The target is a flagellar protein from Rhizobiaceae, possibly a single domain of it.

Target sequence: MTGILNHLLGRSRRTLMAAAGAALMLAMPGAFAQDVTAPPAENAAANEVQQFCTNIADAARDQRYLLQRKELETLQASVDERIATLEKRRAEYEDWLKRRNDFLKQAELGLVDIYKTMKPDAAAGKLEMVRPEIAAAIVMKLPPRQSSLILSEMSDEKAAVLTNIISSASDPNTSKEPS

Starting antibody Fv, numbered sequentially along each chain: VH: QVQLVQSGAEVKKPGSSVKVSCKASGYTISFFITHWVRQAPGQGLEWIGYIVPIVVLDEYNQKFKDKATITADESTNTAYMELSSLRSEDTAVYYCARMNRIDFYWGQGTLVTVSS VL: DIQMTQSPSTLSASVGDRVTITCSASSSVSYLHWYQQKPGKAPKLLIYTASNLASGVPARFSGSGSGTEFTLTISSLQPDDFATYYCHQTHGNTNTFGQGTKVEVK

Structure prediction before any mutation:
Amino acid sequence: MTGILNHLLGRSRRTLMAAAGAALMLAMPGAFAQDVTAPPAENAAANEVQQFCTNIADAARDQRYLLQRKELETLQASVDERIATLEKRRAEYEDWLKRRNDFLKQAELGLVDIYKTMKPDAAAGKLEMVRPEIAAAIVMKLPPRQSSLILSEMSDEKAAVLTNIISSASDPNTSKEPS
Amino acid sequence: QVQLVQSGAEVKKPGSSVKVSCKASGYTISFFITHWVRQAPGQGLEWIGYIVPIVVLDEYNQKFKDKATITADESTNTAYMELSSLRSEDTAVYYCARMNRIDFYWGQGTLVTVSS
Amino acid sequence: DIQMTQSPSTLSASVGDRVTITCSASSSVSYLHWYQQKPGKAPKLLIYTASNLASGVPARFSGSGSGTEFTLTISSLQPDDFATYYCHQTHGNTNTFGQGTKVEVK
């Protein structure tokens, strides 16, 4: 992308009057003074065409630099917006990791003990009111006999949802974490 | 630091209600078991109930099922216990506590006095 | 509900004594804990799950028992140990405290 270099070239509007273009604004040599020693009108006309073209080329160059600067500023704003979006996503992931780790610790240190000793039909009823991913995490930490009894007391639909989540979490292709 | 800070002492008349707050800091209340326990003057500890917000679970001692209502506001990280139809026998210090197998954190206690 | 009965209700002892407090349940409990409470303060955990010493608790405290009978032992009583002691049971979704045992200076 050459937009940065074009941005720097925007200053050329102050340095116009280069040899670019013809000057149409100059009359023939001595046109306004009507000097009898003035050169032929053809040379004055050529100078006027060259100066006019130079003025137009300088204005066109200034316009082009302004447009290129706007494009660079637009690109920079777009990049800044994407960076802000990525930082927001990173913060959301860090928050989710912390909440997941807090839940797993509590489930391991106390919450599972509640369901472990609860009657299976009562536990099933209460776990059906819980978000499926949370319920699946609890069921995975219970003794196999208790978890099977609880699942058998759940509705077929809710038990199938939990079983699918548990199967997905156990699959090495879907549960593998990067190191 | 894990802390539980309870609301201040209250003096209430019989038949009224009171709501005790328990603000948690240093952790997110949603993921933990928050218990309520009372102690009448010169008496032992009585378990009232608990709440576990993440699993939408609350449980009560049958003695308090029609007396106490335990709630939590996850946005302010605060647990609440409301006592209704207060009687003089409800005069006690009320504690909130985060309790699990190895971590036990108690609030400073809230004295609720019920007198005419 | 499961009832918890502590014995004795009050115990007079001297520094250096071996102190034993028992807790009896009306039916088998899942988990039993022991707490110490001093006047004007919240309870402090001593023993969790019958026999496990809580963090920062001196080794002179120990717990034993299972089923319906549990014991808290202080092997050599110290001045800081004059307090009231409670057992606390959890079974399913219920909780019960014992009535307390006050350990006081002889």
């Amino acid at each position: 992308m050459t937009g940065i270099l074009n941005h720097l070239l925007g200053r050329s509007r102050r340095t116009l009057m280069a040899a670019a273009g013809a000057a149409l604004m100059l009359a023939m040599p001595g046109a306004f003074a009507q000097d009898v020693t003035a050169p032929p009108a053809e040379n004055a006309a050529a100078n006027e065409v060259q100066q006019f073209c130079t003025n137009i080329a300088d204005a066109a160059r200034d316009q082009r630099y302004l447009l290129q600067r706007k494009e660079l500023e637009t690109l920079q704003a777009s990049v800044d917006e994407r960076i802000a979006t990525l930082e927001k996503r990173r913060a959301e992931y860090e928050d989710w990791l912390k909440r997941r780790n807090d839940f797993l610790k509590q489930a391991e240190l106390g919450l599972v003990d509640i369901y472990k000793t609860m009657k299976p039909d009562a536990a099933a009823g209460k776990l059906e009111m819980v978000r499926p991913e949370i319920a699946a995490a609890i069921v995975m930490k219970l003794p196999p006999r208790q978890s099977s009894l609880i699942l058998s007391e759940m509705s077929d639909e809710k038990a199938a949802v939990l079983t699918n989540i548990i199967s997905s979490a156990s699959d090495p292709n879907t549960s593998k974490e990067p190191s | 630091q894990v802390q539980l800070v309870q609301s201040g002492a209250e003096v209430k008349k019989p038949g009224s209600s009171v709501k005790v707050s328990c603000k948690a800091s240093g952790y997110t209340i949603s993921f933990f078991i928050t218990h309520w326990v009372r102690q009448a003057p010169g008496q032992g500890l009585e378990w009232i109930g608990y709440i576990v917000p993440i699993v939408v679970l609350d449980e009560y001692n049958q003695k308090f099922k029609d007396k106490a209502t335990i709630t939590a506001d996850e946005s302010t990280n605060t647990a609440y216990m409301e006592l209704s139809s207060l009687r003089s026998e409800d005069t006690a210090v009320y504690y909130c506590a985060r309790m699990n197998r190895i971590d036990f954190y108690w609030g400073q206690g809230t004295l609720v006095t019920v007198s005419s | 509900d499961i009832q918890m009965t502590q014995s004795p209700s009050t115990l007079s002892a001297s520094v250096g004594d071996r102190v034993t407090i028992t807790c009896s349940a009306s039916s088998s409990v899942s988990y039993l804990h022991w707490y110490q409470q001093k006047p004007g303060k919240a309870p402090k955990l001593l023993i969790y799950t019958a026999s496990n010493l809580a963090s920062g608790v001196p080794a002179r405290f120990s717990g034993s028992g299972s089923g319906t009978e549990f014991t808290l032992t202080i092997s050599s009583l110290q001045p800081d140990d004059f307090a009231t002691y409670y057992c606390h049971q959890t079974h399913g979704n219920t909780n019960t405290f014992g009535q307390g045992t006050k350990v006081e200076v002889k």

All structures and shifts in binding described here are computational predictions, not experimental observations.

## Variant 1: VH L57K

VH L57K is predicted to weaken binding greatly. The original CDR-H2 leucine rests against target Lys126, whereas the variant cannot be placed reliably on the target. Replacing a nonpolar contact with a positive charge beside another lysine is a likely cause.

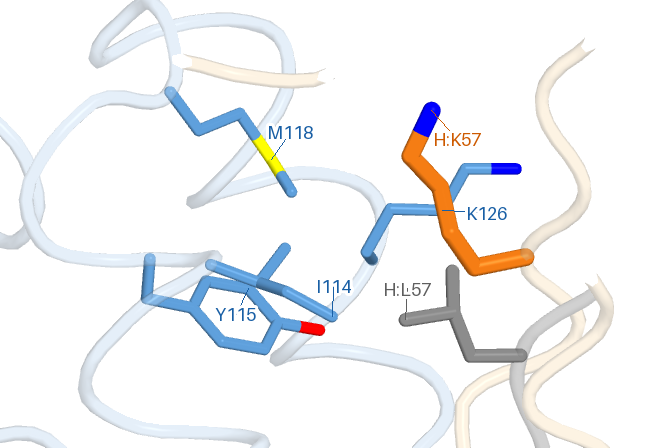
VH L57K (old side chain gray, new orange) with target Ile114, Tyr115, Met118 and Lys126 (blue). Throughout, dashed lines are the polar contacts of just the one model drawn; a bond that most other predictions lack is treated as absent in the text.

## Variant 2: VH R101V

With VH R101V, the modelled interaction gets weaker. The CDR-H3 arginine forms a salt bridge with target Asp113 and hydrogen bonds to the backbone of Glu108 and Leu109; valine retains only the packing against Leu109. The antibody shifts, and VH Ile33 and Asn100 lose packing. New hydrogen bonds from VL Ser30 and Gly92 to target Asp113 apparently do not compensate.

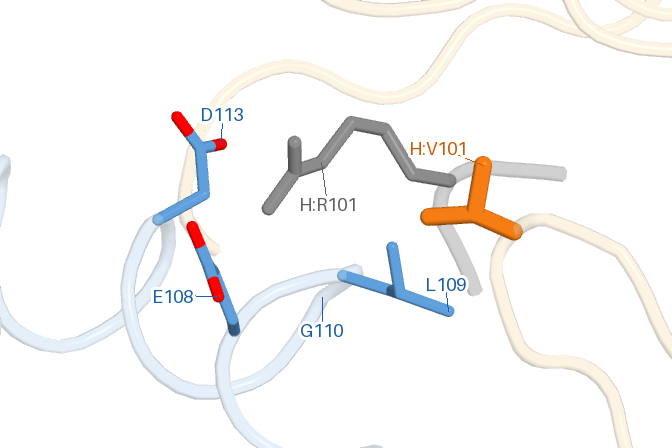
VH R101V with target Glu108, Leu109, Gly110 and Asp113.

## Variant 3: VH F32Q/VL G92H

VH F32Q/VL G92H is computed to be unfavorable. VH Gln32 trades aromatic packing on target Gln106 for a hydrogen bond to its backbone and contact with Glu108. VL His92, like the glycine, bonds to target Thr117. Elsewhere, the salt bridge from VH Glu59 to target Lys126 disappears, as do some CDR-H3 contacts. Neither change can be blamed individually.

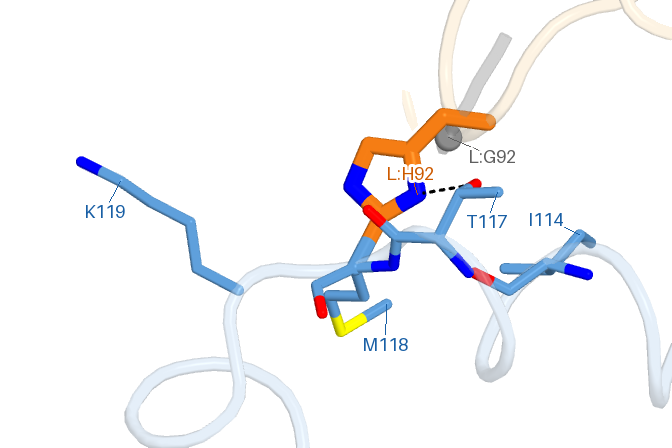
VL G92H with target Ile114, Thr117, Met118 and Lys119.

## Variant 4: VH F32Y

VH F32Y is predicted to strengthen binding, and the variant replaces the starting design as the incumbent. Tyrosine lies against target Gln106 just as phenylalanine does, so this contact does not explain the gain. A ring bearing a hydroxyl may simply suit the polar surroundings better.

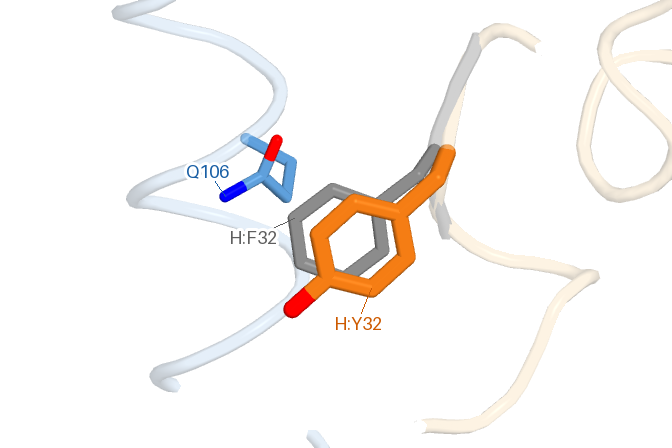
VH F32Y beside target Gln106.

## Variant 5: VH N100L

The modelled interaction gets much weaker with VH N100L. In the incumbent, this CDR-H3 asparagine hydrogen bonds to target Gln106 and touches Leu109. Leucine, whose side chain cannot form that bond, contacts target Gly110 and Leu111 instead. VH Ile33 loses its packing on target Gly110 and Ile114, and VH Arg101 its bond to Glu108, suggesting that the leucine unsettles its neighbors in this setting.

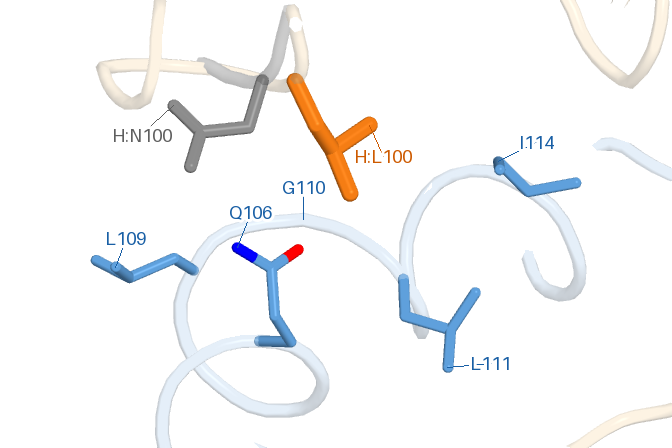
VH N100L with target Gln106, Leu109, Gly110, Leu111 and Ile114.

## Variant 6: VH N100L/VL H91Y/VL N93S

VH N100L/VL H91Y/VL N93S is computed to be strongly unfavorable, and no dependable binding geometry emerges. The two original CDR-L3 residues only graze the target around Thr117. Losing the bond from VH Asn100 to target Gln106 may again contribute, but the effects of the VL changes cannot be separated.

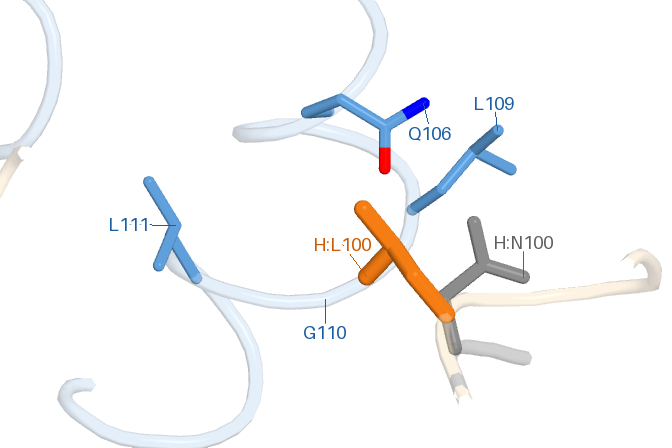
VH N100L, superimposed on the incumbent's pose, with target Gln106, Leu109, Gly110 and Leu111.

## Variant 7: VH Y32F/VH I102P/VL H91T

Together, VH Y32F/VH I102P/VL H91T are predicted to weaken binding sharply. VH Phe32 still meets target Gln106 and VL Thr91 remains peripheral, but VH Pro102 gives up the isoleucine's contact with target Leu109. VH Asn100 and Arg101 also lose hydrogen bonds. Proline may distort CDR-H3 by restricting its backbone, adding to the cost of removing the tyrosine.

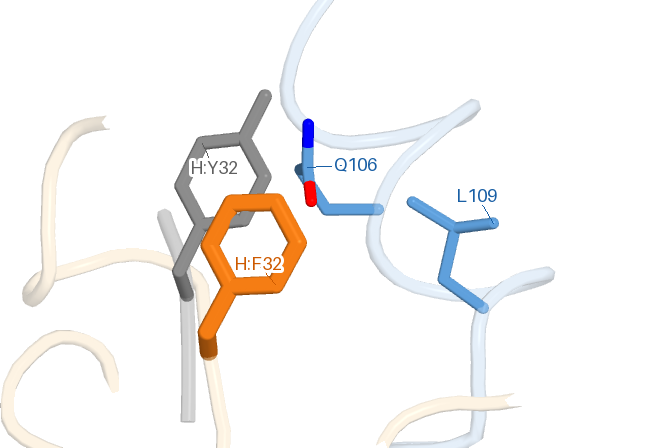
VH Y32F with target Gln106 and Leu109.

## Variant 8: VH F31P/V56F

With VH F31P/V56F, the modelled interaction gets stronger, and both changes join VH Tyr32 in the incumbent. In CDR-H1, Pro31 keeps the contact with target Phe103 and adds Asp102, perhaps because its compact ring fits closely against the helix. VH Phe56, like the valine, only brushes target Met129. The share of each change in the gain is unresolved.

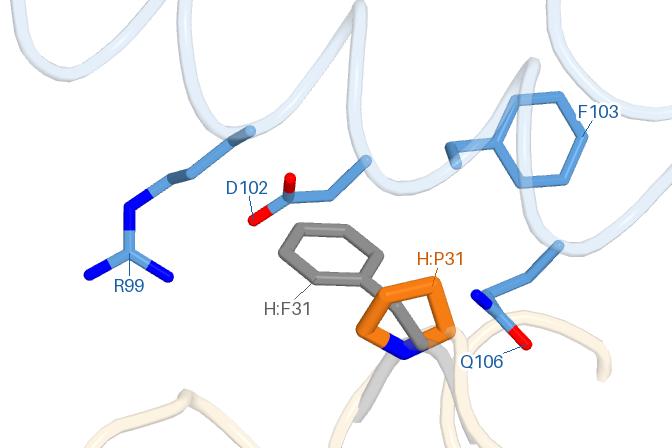
VH F31P with target Arg99, Asp102, Phe103 and Gln106.

## Variant 9: VL S30D/N93S

VL S30D/N93S is computed to be highly unfavorable. Both positions have at most marginal target contact before and after, so local chemistry explains little. The larger differences lie in VH: Pro31 and Ile54 lose target Phe103, while Tyr32 moves from target Gln106 to Glu108. Disengagement from that helix may account for the decline.

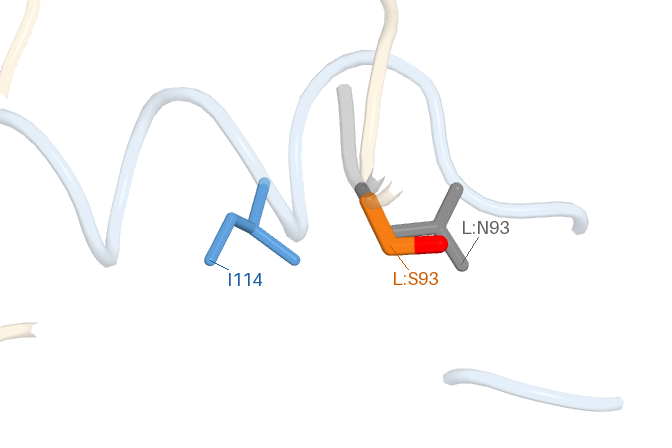
VL N93S beside target Ile114.

## Variant 10: VH I54F/VH N100L/VL S30D

VH I54F/VH N100L/VL S30D is predicted to strengthen binding, and all three changes are carried forward. VH Phe54 retains the isoleucine's contacts with target Phe103 and Ile134 and extends to Arg99 and Arg100, whose long side chains can lie against an aromatic face. VH Leu100 exchanges the hydrogen bond to target Gln106 for packing on Gln106, Gly110 and Leu111. VL Asp30 makes no persistent contact.

The losses at VH Ile33 and Arg101 seen in variant 5 recur, but CDR-H1 now gains contacts with target Arg99 and Asp102. Broader packing on this helix plausibly offsets or accommodates a leucine that is unfavorable alone, although no variant isolates the source of the gain.

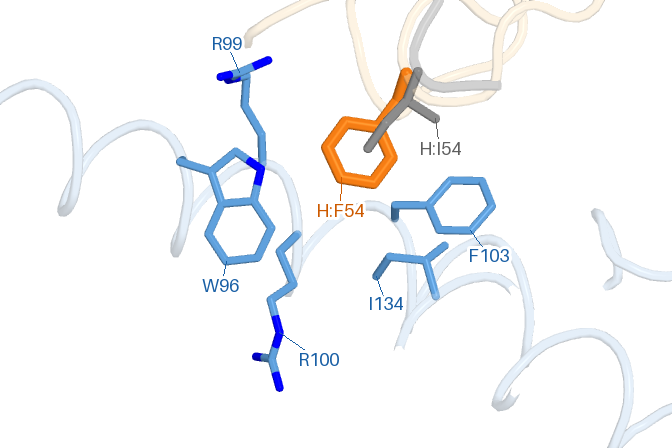
VH I54F with target Trp96, Arg99, Arg100, Phe103 and Ile134.

## Variant 11: VH F54H/V55I/F56M

The modelled interaction becomes far weaker with VH F54H/V55I/F56M, and the complex is no longer well defined. In the incumbent, this stretch of CDR-H2 covers target Phe103, Met129, Val130 and Ile134. The more polar histidine may suit that hydrophobic patch poorly, though the altered shapes of its neighbors could also matter.

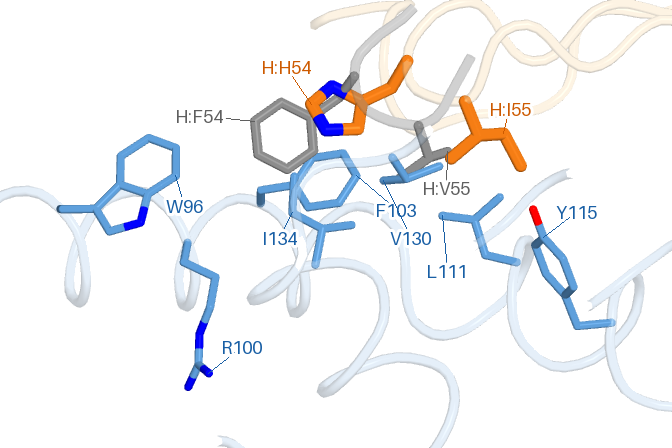
VH F54H/V55I with target residues including Phe103, Leu111, Val130 and Ile134.

## Variant 12: VH L57F/L100Y

VH L57F/L100Y is predicted to weaken binding severely, leaving no trustworthy placement. In the incumbent, VH Leu57 sits against target Ile114, Tyr115 and Lys126, and VH Leu100 against Gln106, Gly110 and Leu111. One or both sites may lack room for a rigid aromatic ring.

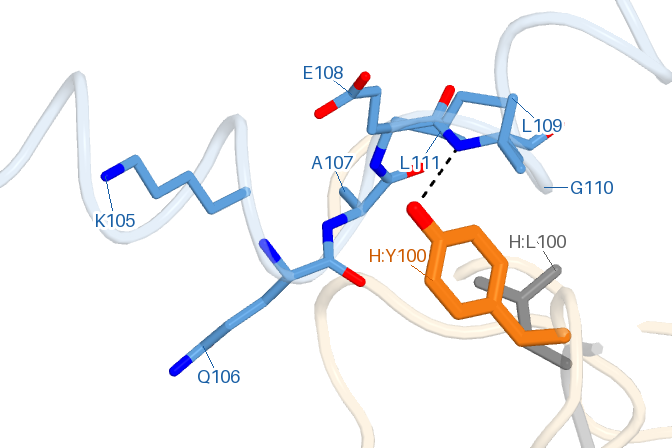
VH L100Y with the target segment from Lys105 to Leu111.

## Variant 13: VH Y50L/VL N93S

VH Y50L/VL N93S is computed to be roughly neutral, and the incumbent stays. Both new residues preserve packing on target Ile114. The backbone hydrogen bond from VL position 93 to target Thr117 is lost, while VH Val52 and Leu100 gain contacts with target Phe103 and Leu109, respectively. Covering Ile114 thus seems not to require a ring at VH position 50.

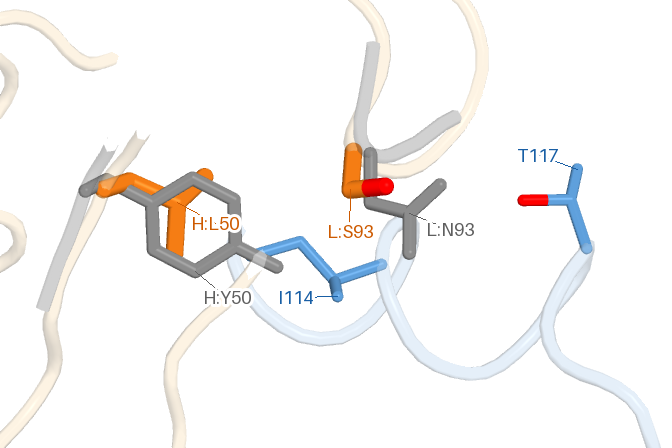
VH Y50L/VL N93S with target Ile114 and Thr117.

## Variant 14: VH F54L/R101L

With VH F54L/R101L, the modelled interaction gets much weaker, and the antibody's position is uncertain. Leucine offers less surface than VH Phe54 to the patch around target Phe103, and cannot reproduce the salt bridge from VH Arg101 to target Asp113. Both losses may contribute, the latter in keeping with variant 2.

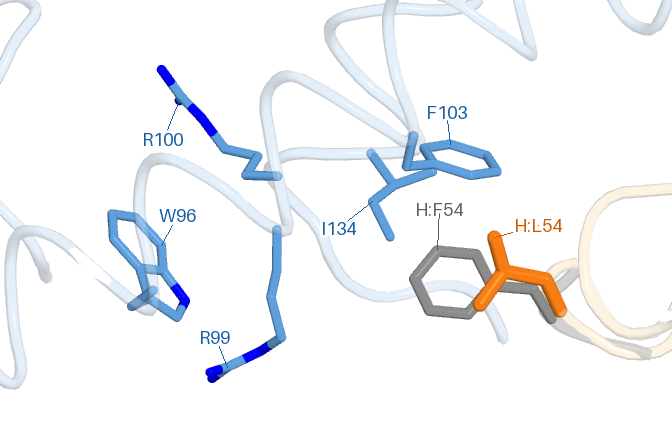
VH F54L with target Trp96, Arg99, Arg100, Phe103 and Ile134.

## Variant 15: VH L100W/VL G92Y/VL N93Q

VH L100W/VL G92Y/VL N93Q is computed to be strongly unfavorable. VH Trp100 keeps target Gly110 and Leu111 but loses Gln106, and VH Ile33 comes away from Leu111. VL Tyr92 now packs against target Ile114 and Thr117, whereas VL Gln93 loses the asparagine's hold on those residues. The larger side chains may be displacing their neighbors.

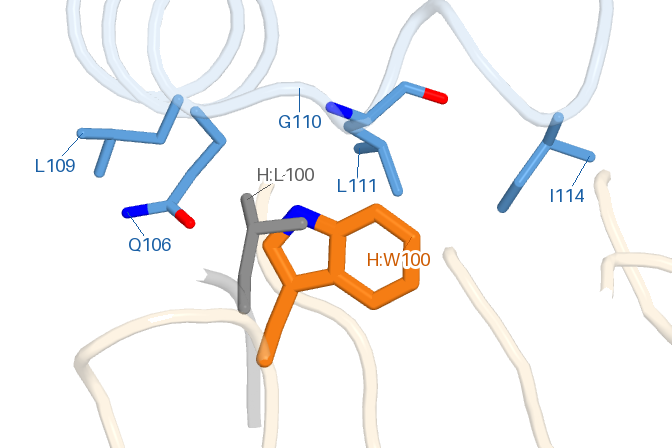
VH L100W with target Gln106, Leu109, Gly110, Leu111 and Ile114.

## Resulting design and target preferences

The best design is variant 10, which carries VH F31P/F32Y/I54F/V56F/N100L and VL S30D. It is predicted to bind far more strongly than the starting design, and its interface is modelled with confidence.

Final sequence: VH: QVQLVQSGAEVKKPGSSVKVSCKASGYTISPYITHWVRQAPGQGLEWIGYIVPFVFLDEYNQKFKDKATITADESTNTAYMELSSLRSEDTAVYYCARMLRIDFYWGQGTLVTVSS VL: DIQMTQSPSTLSASVGDRVTITCSASSSVDYLHWYQQKPGKAPKLLIYTASNLASGVPARFSGSGSGTEFTLTISSLQPDDFATYYCHQTHGNTNTFGQGTKVEVK

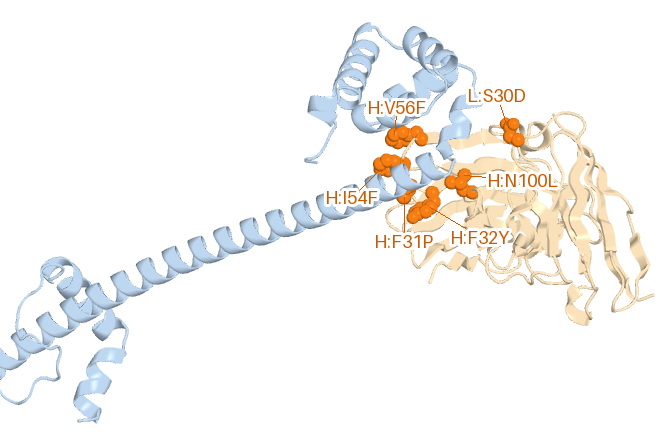
The final complex, with the target pale blue, the antibody pale orange and side chains that differ from the start as orange spheres.

The predictions favor a nonpolar CDR-H2 spread over target Phe103, Leu111, Ile114, Met129, Val130 and Ile134, with phenylalanine at VH 54 and 56 and aliphatic residues at VH 52, 55 and 57. Along the target helix from Arg99 to Gln106, they favor a compact VH Pro31 and an aromatic VH Tyr32, while framework VH Glu74 pairs with Arg99. Only the tyrosine is supported as a gain on its own.

Target Asp113 is best matched by positively charged VH Arg101, alongside a hydrogen bond from VL Tyr31. Target Ile114 appears to accept tyrosine or leucine at VH 50. The choice at VH 100 depends on context, since leucine is favored over asparagine only in combination with other changes.

The predictions argue against lysine at VH 57 and against replacing VH Arg101 with an aliphatic residue. Less certainly, because these changes occur only in groups, they disfavor histidine or leucine at VH 54, aromatic rings at VH 57 or 100, proline at VH 102 and bulky residues at VL 92.